# Antibody Fv variants against a bacterial DUF4440 domain-containing protein

The target is a bacterial DUF4440 domain-containing protein.

Target sequence: MNKEQIENLTQHWINTLGTQSPEQVVNLYTDDAILIPTVSNEIRESKEAKLNYFETFLQKKPKANIIESTVTLNADGATHTGKYVFNLETDQGEKSVTCRFTFQFKQIENGEWKITHHHSSLNPEN

Starting Fv, with heavy chain (HC) and light chain (LC) each numbered sequentially: VH: QVQLQQPGTELVKPGASVKLSCKASGYTSTSYSMHWVKQRPGQGLEWIGHIFSTNDNANYNEKFKRMATLTVDKSSSTAYMQLSSLTSEDSAVYYCARGNYKRRVAATYWGQGTSVTVSS VL: EIQMTQTTSSLSASLGDRVTISCRASQDVDNELNWYQQKPDGTVKLLIYYTNKLESGVPSRFSGSGSGTDYSLTISNLEQEDIATYFCQQLLDLKGTFGGGTKLEIK

In silico complex, binder last:
Amino acid sequence: MNKEQIENLTQHWINTLGTQSPEQVVNLYTDDAILIPTVSNEIRESKEAKLNYFETFLQKKPKANIIESTVTLNADGATHTGKYVFNLETDQGEKSVTCRFTFQFKQIENGEWKITHHHSSLNPEN
Amino acid sequence: QVQLQQPGTELVKPGASVKLSCKASGYTSTSYSMHWVKQRPGQGLEWIGHIFSTNDNANYNEKFKRMATLTVDKSSSTAYMQLSSLTSEDSAVYYCARGNYKRRVAATYWGQGTSVTVSS
Amino acid sequence: EIQMTQTTSSLSASLGDRVTISCRASQDVDNELNWYQQKPDGTVKLLIYYTNKLESGVPSRFSGSGSGTDYSLTISNLEQEDIATYFCQQLLDLKGTFGGGTKLEIK
Repeated sequence: MNKEQIENLTQHWINTLGTQSPEQVVNLYTDDAILIPTVSNEIRESKEAKLNYFETFLQKKPKANIIESTVTLNADGATHTGKYVFNLETDQGEKSVTCRFTFQFKQIENGEWKITHHHSSLNPEN
Repeated sequence: QVQLQQPGTELVKPGASVKLSCKASGYTSTSYSMHWVKQRPGQGLEWIGHIFSTNDNANYNEKFKRMATLTVDKSSSTAYMQLSSLTSEDSAVYYCARGNYKRRVAATYWGQGTSVTVSS
Repeated sequence: EIQMTQTTSSLSASLGDRVTISCRASQDVDNELNWYQQKPDGTVKLLIYYTNKLESGVPSRFSGSGSGTDYSLTISNLEQEDIATYFCQQLLDLKGTFGGGTKLEIK
């Protein structure tokens, strides 16, 4: 797996938000993957907790684009850090928000690459 | 190197629409953003918006949001901007420009522009 | 909408001079600030992105600086080919605005 291929995994996660299916988004994670989401205090450590998060988040019809990207490759995994900008639908109209992200990917037993950790946060000074 | 090809001129009647094209040639990535920029004679640059090829997500300057529609046809490496309900104030040169995340989406490669004239 | 102001619309300088062009944003743009050069024939190119990152192929006599609302483009050792109009552009949250431009002429 090269750096571009890891970036494509994150892009696939972004594009999957467009399906409006919490199940499809959560299927990109391992069941025990840790999600630290931008807009919730609860760390999501189970499949059900991640599904619950995306059931709410996808109501904002999020779209995103990467503006900063760094990939670190390991023997059996990779870490992708950077920034993406979300366009969200809110009661007050469309809102754009820059967030910082970290994805950790690992190859699982069947050869598939899945998210094992995901942290997303607002820029602290916005 | 990316080269962006735009038609040189377009003549349009008031109230009509025009669809401007921007075709990429040379070695190009399929992951990019395409900016569109207006410049009236003797005036500065105005940002209209951009569109990402990866998910068709578009961002617009609010001033142009009601008249401009951005699209991308990845199979032909061509981006489009449709402008509707044109008036004489829309006579201008319209540039396309390509960016990506490696330059924080800044408009890195520019076309030569299409000169649009709105006259009866 | 974020407004970008280049208060100097026209500037004359001599070859070899050091020139500074200023750009002010109506709010903090978090260093998402780019500089573009437009030659008299209409050709546009990117010079600086993200406040101070030099684009590939741009001479090192060009540099950018600033933070918050105040940004600058500096050209050291001005050359004849630097006759152009210079535009700043903010791109905060991927929604851009250009400044009005500063036309640079050689005496």

All structures here are computer models, and every effect on binding is predicted from their interfaces rather than measured.

## LC D93L

LC D93L is predicted to improve binding. In CDR-L3, the aspartate rests against target S96 and hydrogen-bonds to T98. Leucine gives up that bond but lies across both S96 and V97, so added nonpolar contact on this strand may repay the loss. Elsewhere, HC T54 gains a hydrogen bond to target Q11, and HC Y101 packs against target E7. This variant becomes the parent sequence.

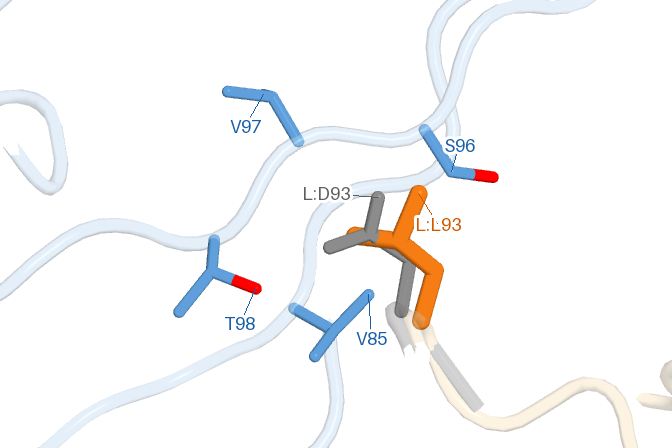
LC D93L beside target V85, S96, V97 and T98, with the old side chain gray, the new one orange and target residues blue. Throughout, dashed lines are the polar contacts of just the one model drawn; the text follows the consensus of the predictions, so the two can differ.

## HC Y101K

HC Y101K is predicted to destabilize the complex severely. The CDR-H3 tyrosine hydrogen-bonds to target E7 and packs against E7, I66, I67 and S69, bridging a helix and a strand. Lysine could in principle pair with E7, but it lacks a broad ring to cover that surface. The variant cannot be placed reliably on the target, so this explanation rests on the parent's contacts. HC Y101 stays.

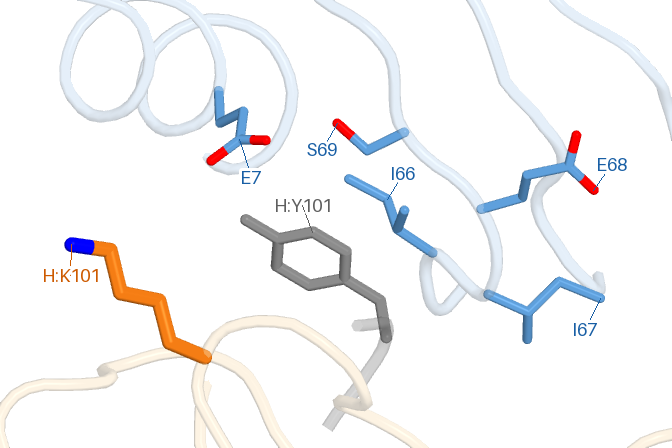
HC Y101K overlaid on the parent's pose, near target E7, I66, I67, E68 and S69.

## LC L93V + L94A

This double mutation is far inferior by the score and yields no trustworthy binding pose. In the parent, LC L93 touches target S96 and V97, while LC L94 covers target I67 and V85. Both replacements are shorter and plausibly fall short of those surfaces, though their effects cannot be separated. Neither is kept.

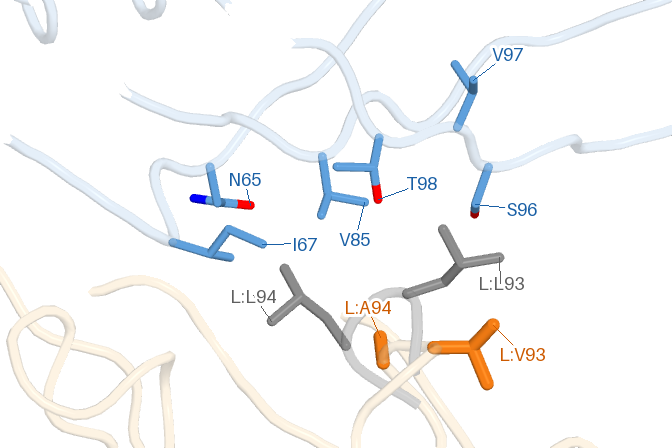
LC L93V + L94A on the parent's pose, with target N65, I67, V85 and S96 to T98.

## HC F52M + T54L

HC F52M + T54L is expected to reduce affinity sharply. In CDR-H2, F52 lies against target N65. HC T54 packs against and hydrogen-bonds to target Q11, and also makes a backbone hydrogen bond with N15. Methionine replaces a rigid ring with a flexible chain, and leucine adds bulk while removing a hydroxyl. Either could disturb this polar patch, but the model settles on no dependable pose. The parent sequence is unchanged.

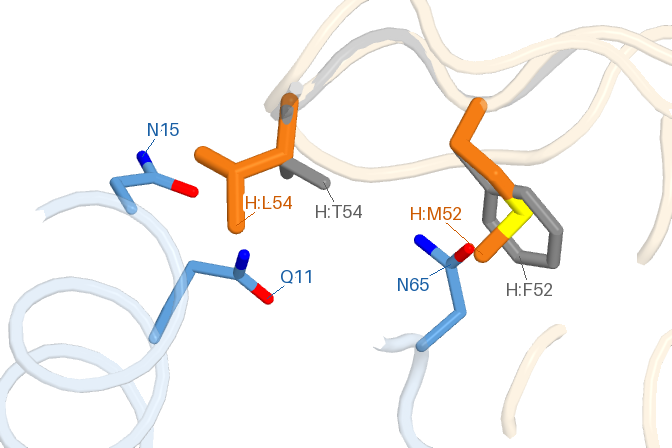
HC F52M + T54L superimposed on the parent's pose, beside target Q11, N15 and N65.

## LC L92K + L93D

LC L92K + L93D is predicted to boost binding. LC L92 has no consistent target contact, whereas lysine reaches N126, the last residue of the target sequence, and hydrogen-bonds to it. The restored LC D93 leaves target V97, stays against S96 and bonds to both the side chain and backbone of T98. HC R104 also gains packing against target E68.

The variant differs from the starting Fv only by LC L92K, so the lysine accounts for the predicted advantage over the start, perhaps by suiting the target's acidic end. Both mutations enter the parent sequence.

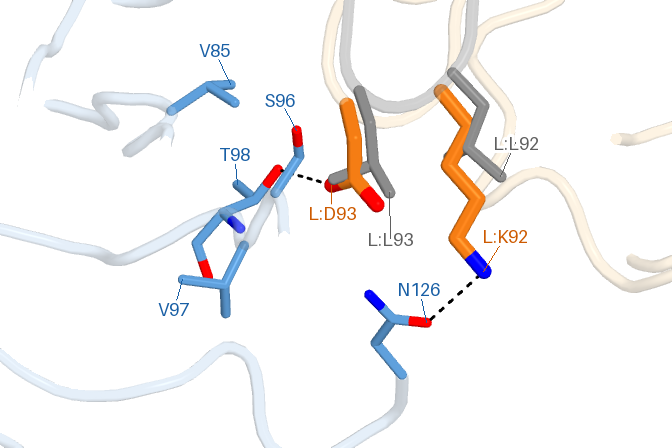
LC L92K + L93D with target V85, S96, V97, T98 and N126.

## HC N55L

HC N55L is predicted to impair binding greatly, and its pose is too uncertain to interpret. The CDR-H2 asparagine hydrogen-bonds to target N65 and to the backbone of A64. Leucine is similar in size but its side chain can make neither bond, which suggests that this position needs polar groups as well as shape. The asparagine is retained.

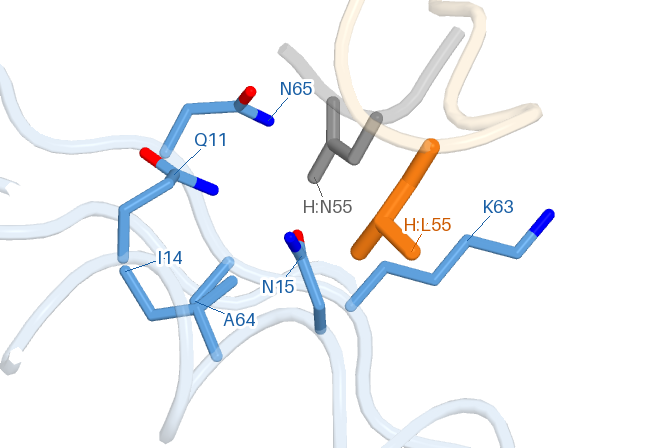
HC N55L among target Q11, I14, N15, K63, A64 and N65.

## LC L94I

LC L94I is markedly inferior by the score. Leucine spans target I67 and V85, while isoleucine keeps only V85, and HC R104 loses its packing against target E68. The two isomers are about equally hydrophobic, so shape is the likely cause: isoleucine branches closer to the backbone and apparently cannot cover both residues. LC L94 remains.

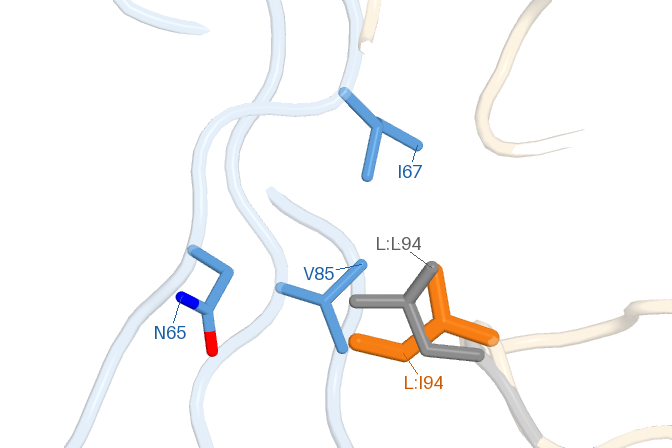
LC L94I next to target N65, I67 and V85.

## HC S31R + LC D28R

HC S31R + LC D28R leaves predicted binding essentially unchanged. Neither original residue contacts the target consistently. In CDR-H1, R31 packs against target E7, forms a salt bridge with it and hydrogen-bonds to N8. In CDR-L1, R28 lies against target N126 and bonds to its backbone. The new contacts do not explain the flat result, although the cost of desolvating and ordering long side chains may offset them. The pair is not carried forward.

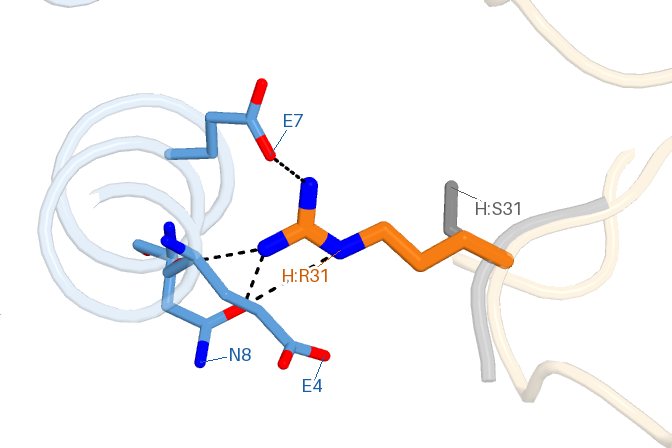
HC S31R facing target E4, E7 and N8.

## LC D28R + D30A

LC D28R + D30A is expected to enhance affinity. LC R28 again packs against target N126 and hydrogen-bonds to its backbone. LC D30 only grazes target E125 and N126, whereas alanine sits against N126. Together the mutations remove two negative charges and add a positive one near the target's acidic end, which probably eases repulsion. Neither is tested alone, so the credit belongs to the pair, and both join the parent sequence.

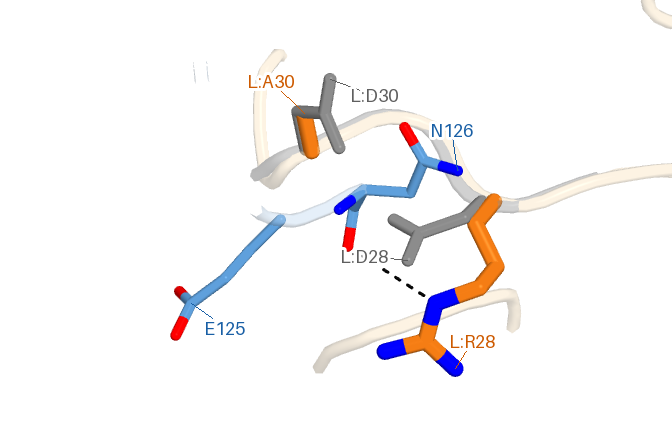
LC D28R + D30A alongside target E125 and N126.

## HC F52N + Y101A

This pair is predicted to diminish binding substantially. HC N52 keeps contact with target N65 and adds a hydrogen bond to it, but HC N55 loses its bonds to target A64 and N65, and HC T54 loses its bond to N15. HC A101 only brushes target E7 and S69, giving up the tyrosine's hydrogen bond and its packing on I66 and I67.

Neighboring residues make new contacts: HC K102 pairs backbone to backbone with target S69, and HC R104 forms a salt bridge with E7 and touches I66. These apparently cannot replace the lost interactions, and the variant is dropped.

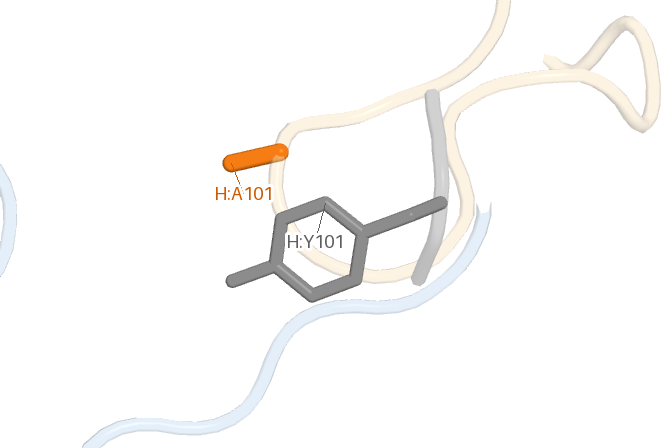
HC Y101A with the parent laid onto the variant's pose, where no target residue is near enough to draw.

## LC R28D + D93H

LC R28D + D93H is predicted to impair binding. Back at LC position 28, aspartate makes only glancing contact with target E125, and both the arginine's contacts and LC A30's packing with target N126 disappear. LC H93 lies along target S96, V97 and T98 and keeps a hydrogen bond to T98, but not the one to its backbone. Release of N126 is a plausible cause, though the histidine may contribute. The parent sequence stands.

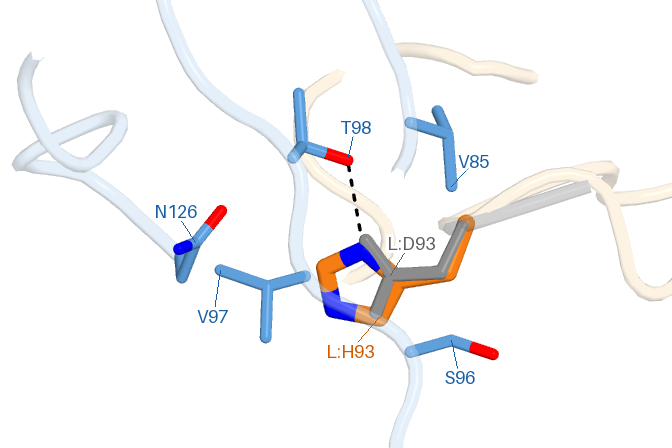
LC D93H with target V85, S96, V97, T98 and N126.

## HC Y101R + LC L92E

Taken from the parent's lysine, this is HC Y101R + LC K92E, and it is predicted to destabilize the complex strongly. HC R101 packs against target E7 and forms a salt bridge with it, but abandons I66, I67 and S69. LC E92 hydrogen-bonds to target N126, which the lysine only skims in the current parent, yet it brings negative charge back to that region.

The pose shifts. HC F52, K102 and R104 gain contacts with target I67, S69 and E7, respectively, while HC T54, N57 and N59 lose theirs with N15, K63 and N87. The mutations cannot be judged separately, but as with HC Y101K, a positive charge seems a poor substitute for the ring. Neither is adopted.

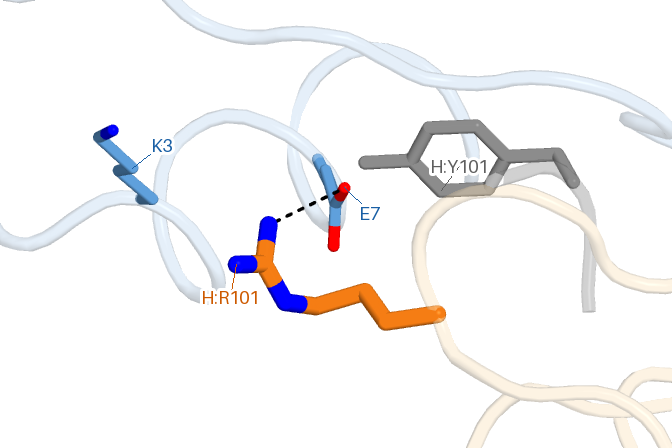
HC Y101R near target K3 and E7, with the parent laid onto the variant's pose.

## HC N59E

HC N59E is expected to reduce affinity considerably. The CDR-H2 asparagine hydrogen-bonds to target N87. Glutamate loses this bond and places a negative charge near target E94. The bonds from HC N57 to target N87 and from HC T54 to target N15 also vanish, suggesting that repulsion unsettles the wider loop. HC N59 is kept.

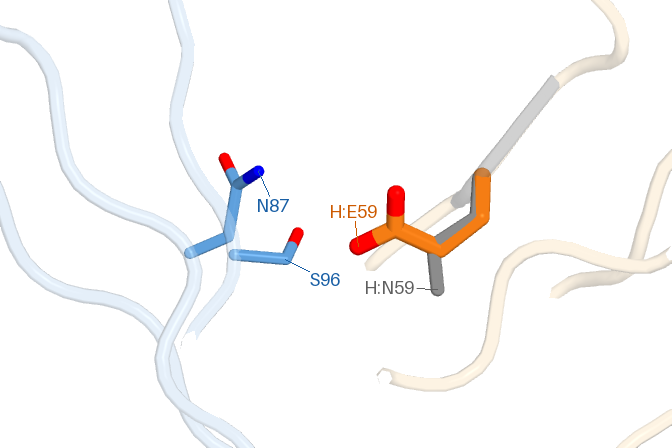
HC N59E beside target N87 and S96.

## HC R104L + V105P

By the score, HC R104L + V105P is far inferior. In CDR-H3, R104 forms a salt bridge with target E68, despite lying near the like charge of target K83. Leucine gives up that bridge for packing and a backbone hydrogen bond with target I67, which proline also touches, as valine does.

HC K102 gains a salt bridge with target E7, but HC Y101 loses I67, and HC T54 and N57 lose their bonds to target N15 and N87. The missing E68 bridge, proline's constraint on the loop, or both may be responsible. The parent sequence is retained.

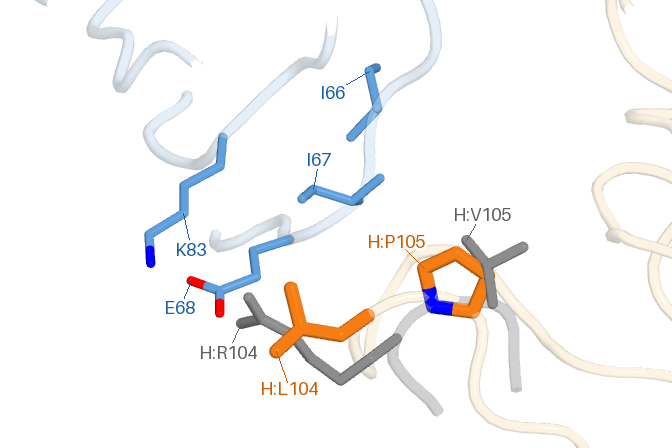
HC R104L + V105P against target I66, I67, E68 and K83.

## HC A58G + LC L94F

HC A58G + LC L94F is predicted to diminish binding drastically, with no credible pose. HC A58 hardly contacts target N87, but glycine could loosen CDR-H2. Phenylalanine may be too bulky for the spot that LC L94 fills over target I67 and V85, consistent with the shape sensitivity seen with isoleucine. The causes cannot be separated, and both mutations are discarded.

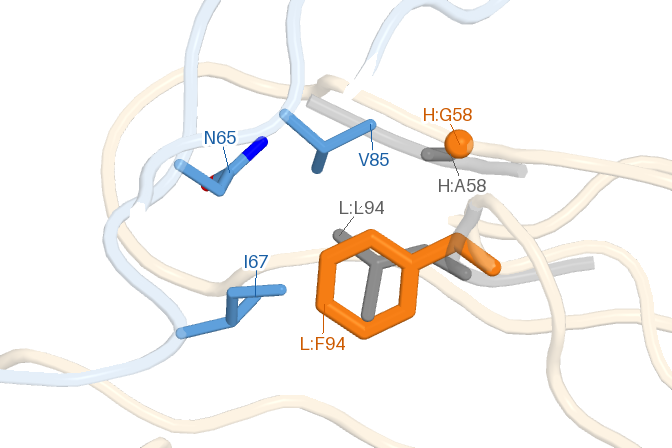
LC L94F + HC A58G on the parent's pose, with target N65, I67 and V85.

## The final design

The best design carries LC D28R + D30A + L92K, with LC D93 restored and the HC unchanged. It is far superior to the starting Fv by the score, and its interface is modelled with confidence.

Final sequence: VH: QVQLQQPGTELVKPGASVKLSCKASGYTSTSYSMHWVKQRPGQGLEWIGHIFSTNDNANYNEKFKRMATLTVDKSSSTAYMQLSSLTSEDSAVYYCARGNYKRRVAATYWGQGTSVTVSS VL: EIQMTQTTSSLSASLGDRVTISCRASQRVANELNWYQQKPDGTVKLLIYYTNKLESGVPSRFSGSGSGTDYSLTISNLEQEDIATYFCQQLKDLKGTFGGGTKLEIK

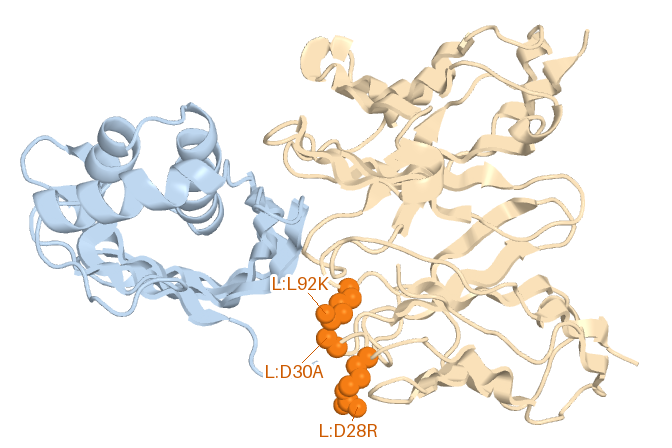
The final complex, with the target pale blue, the Fv pale orange and side chains that differ from the start as orange spheres.

## What this target wants from a binder

The predictions favor tyrosine at HC 101, bonding to target E7 while covering I66, I67 and S69, and leucine at LC 94, spanning target I67 and V85. In CDR-H2 they favor neutral polar side chains: N55, N57 and N59 bond to target A64, N65 and N87. The best design also retains HC F52 against target N65, HC T54 at target Q11 and N15, and salt bridges from HC R104 to target E68 and from HC K65 and LC K95 to target E94.

The room for predicted improvement lies in the LC near target E125 and N126, where lysine at 92 and the pairing of arginine at 28 with alanine at 30 are favored. LC 93 accepts either aspartate bonding to target T98 or leucine packing on S96 and V97.

The models argue against replacing the HC Y101 ring with a basic or tiny side chain, reshaping LC L94, making HC N55 nonpolar, or placing an acid at HC 59 near target E94. Extra contacts alone, even salt bridges, do not ensure better predicted binding.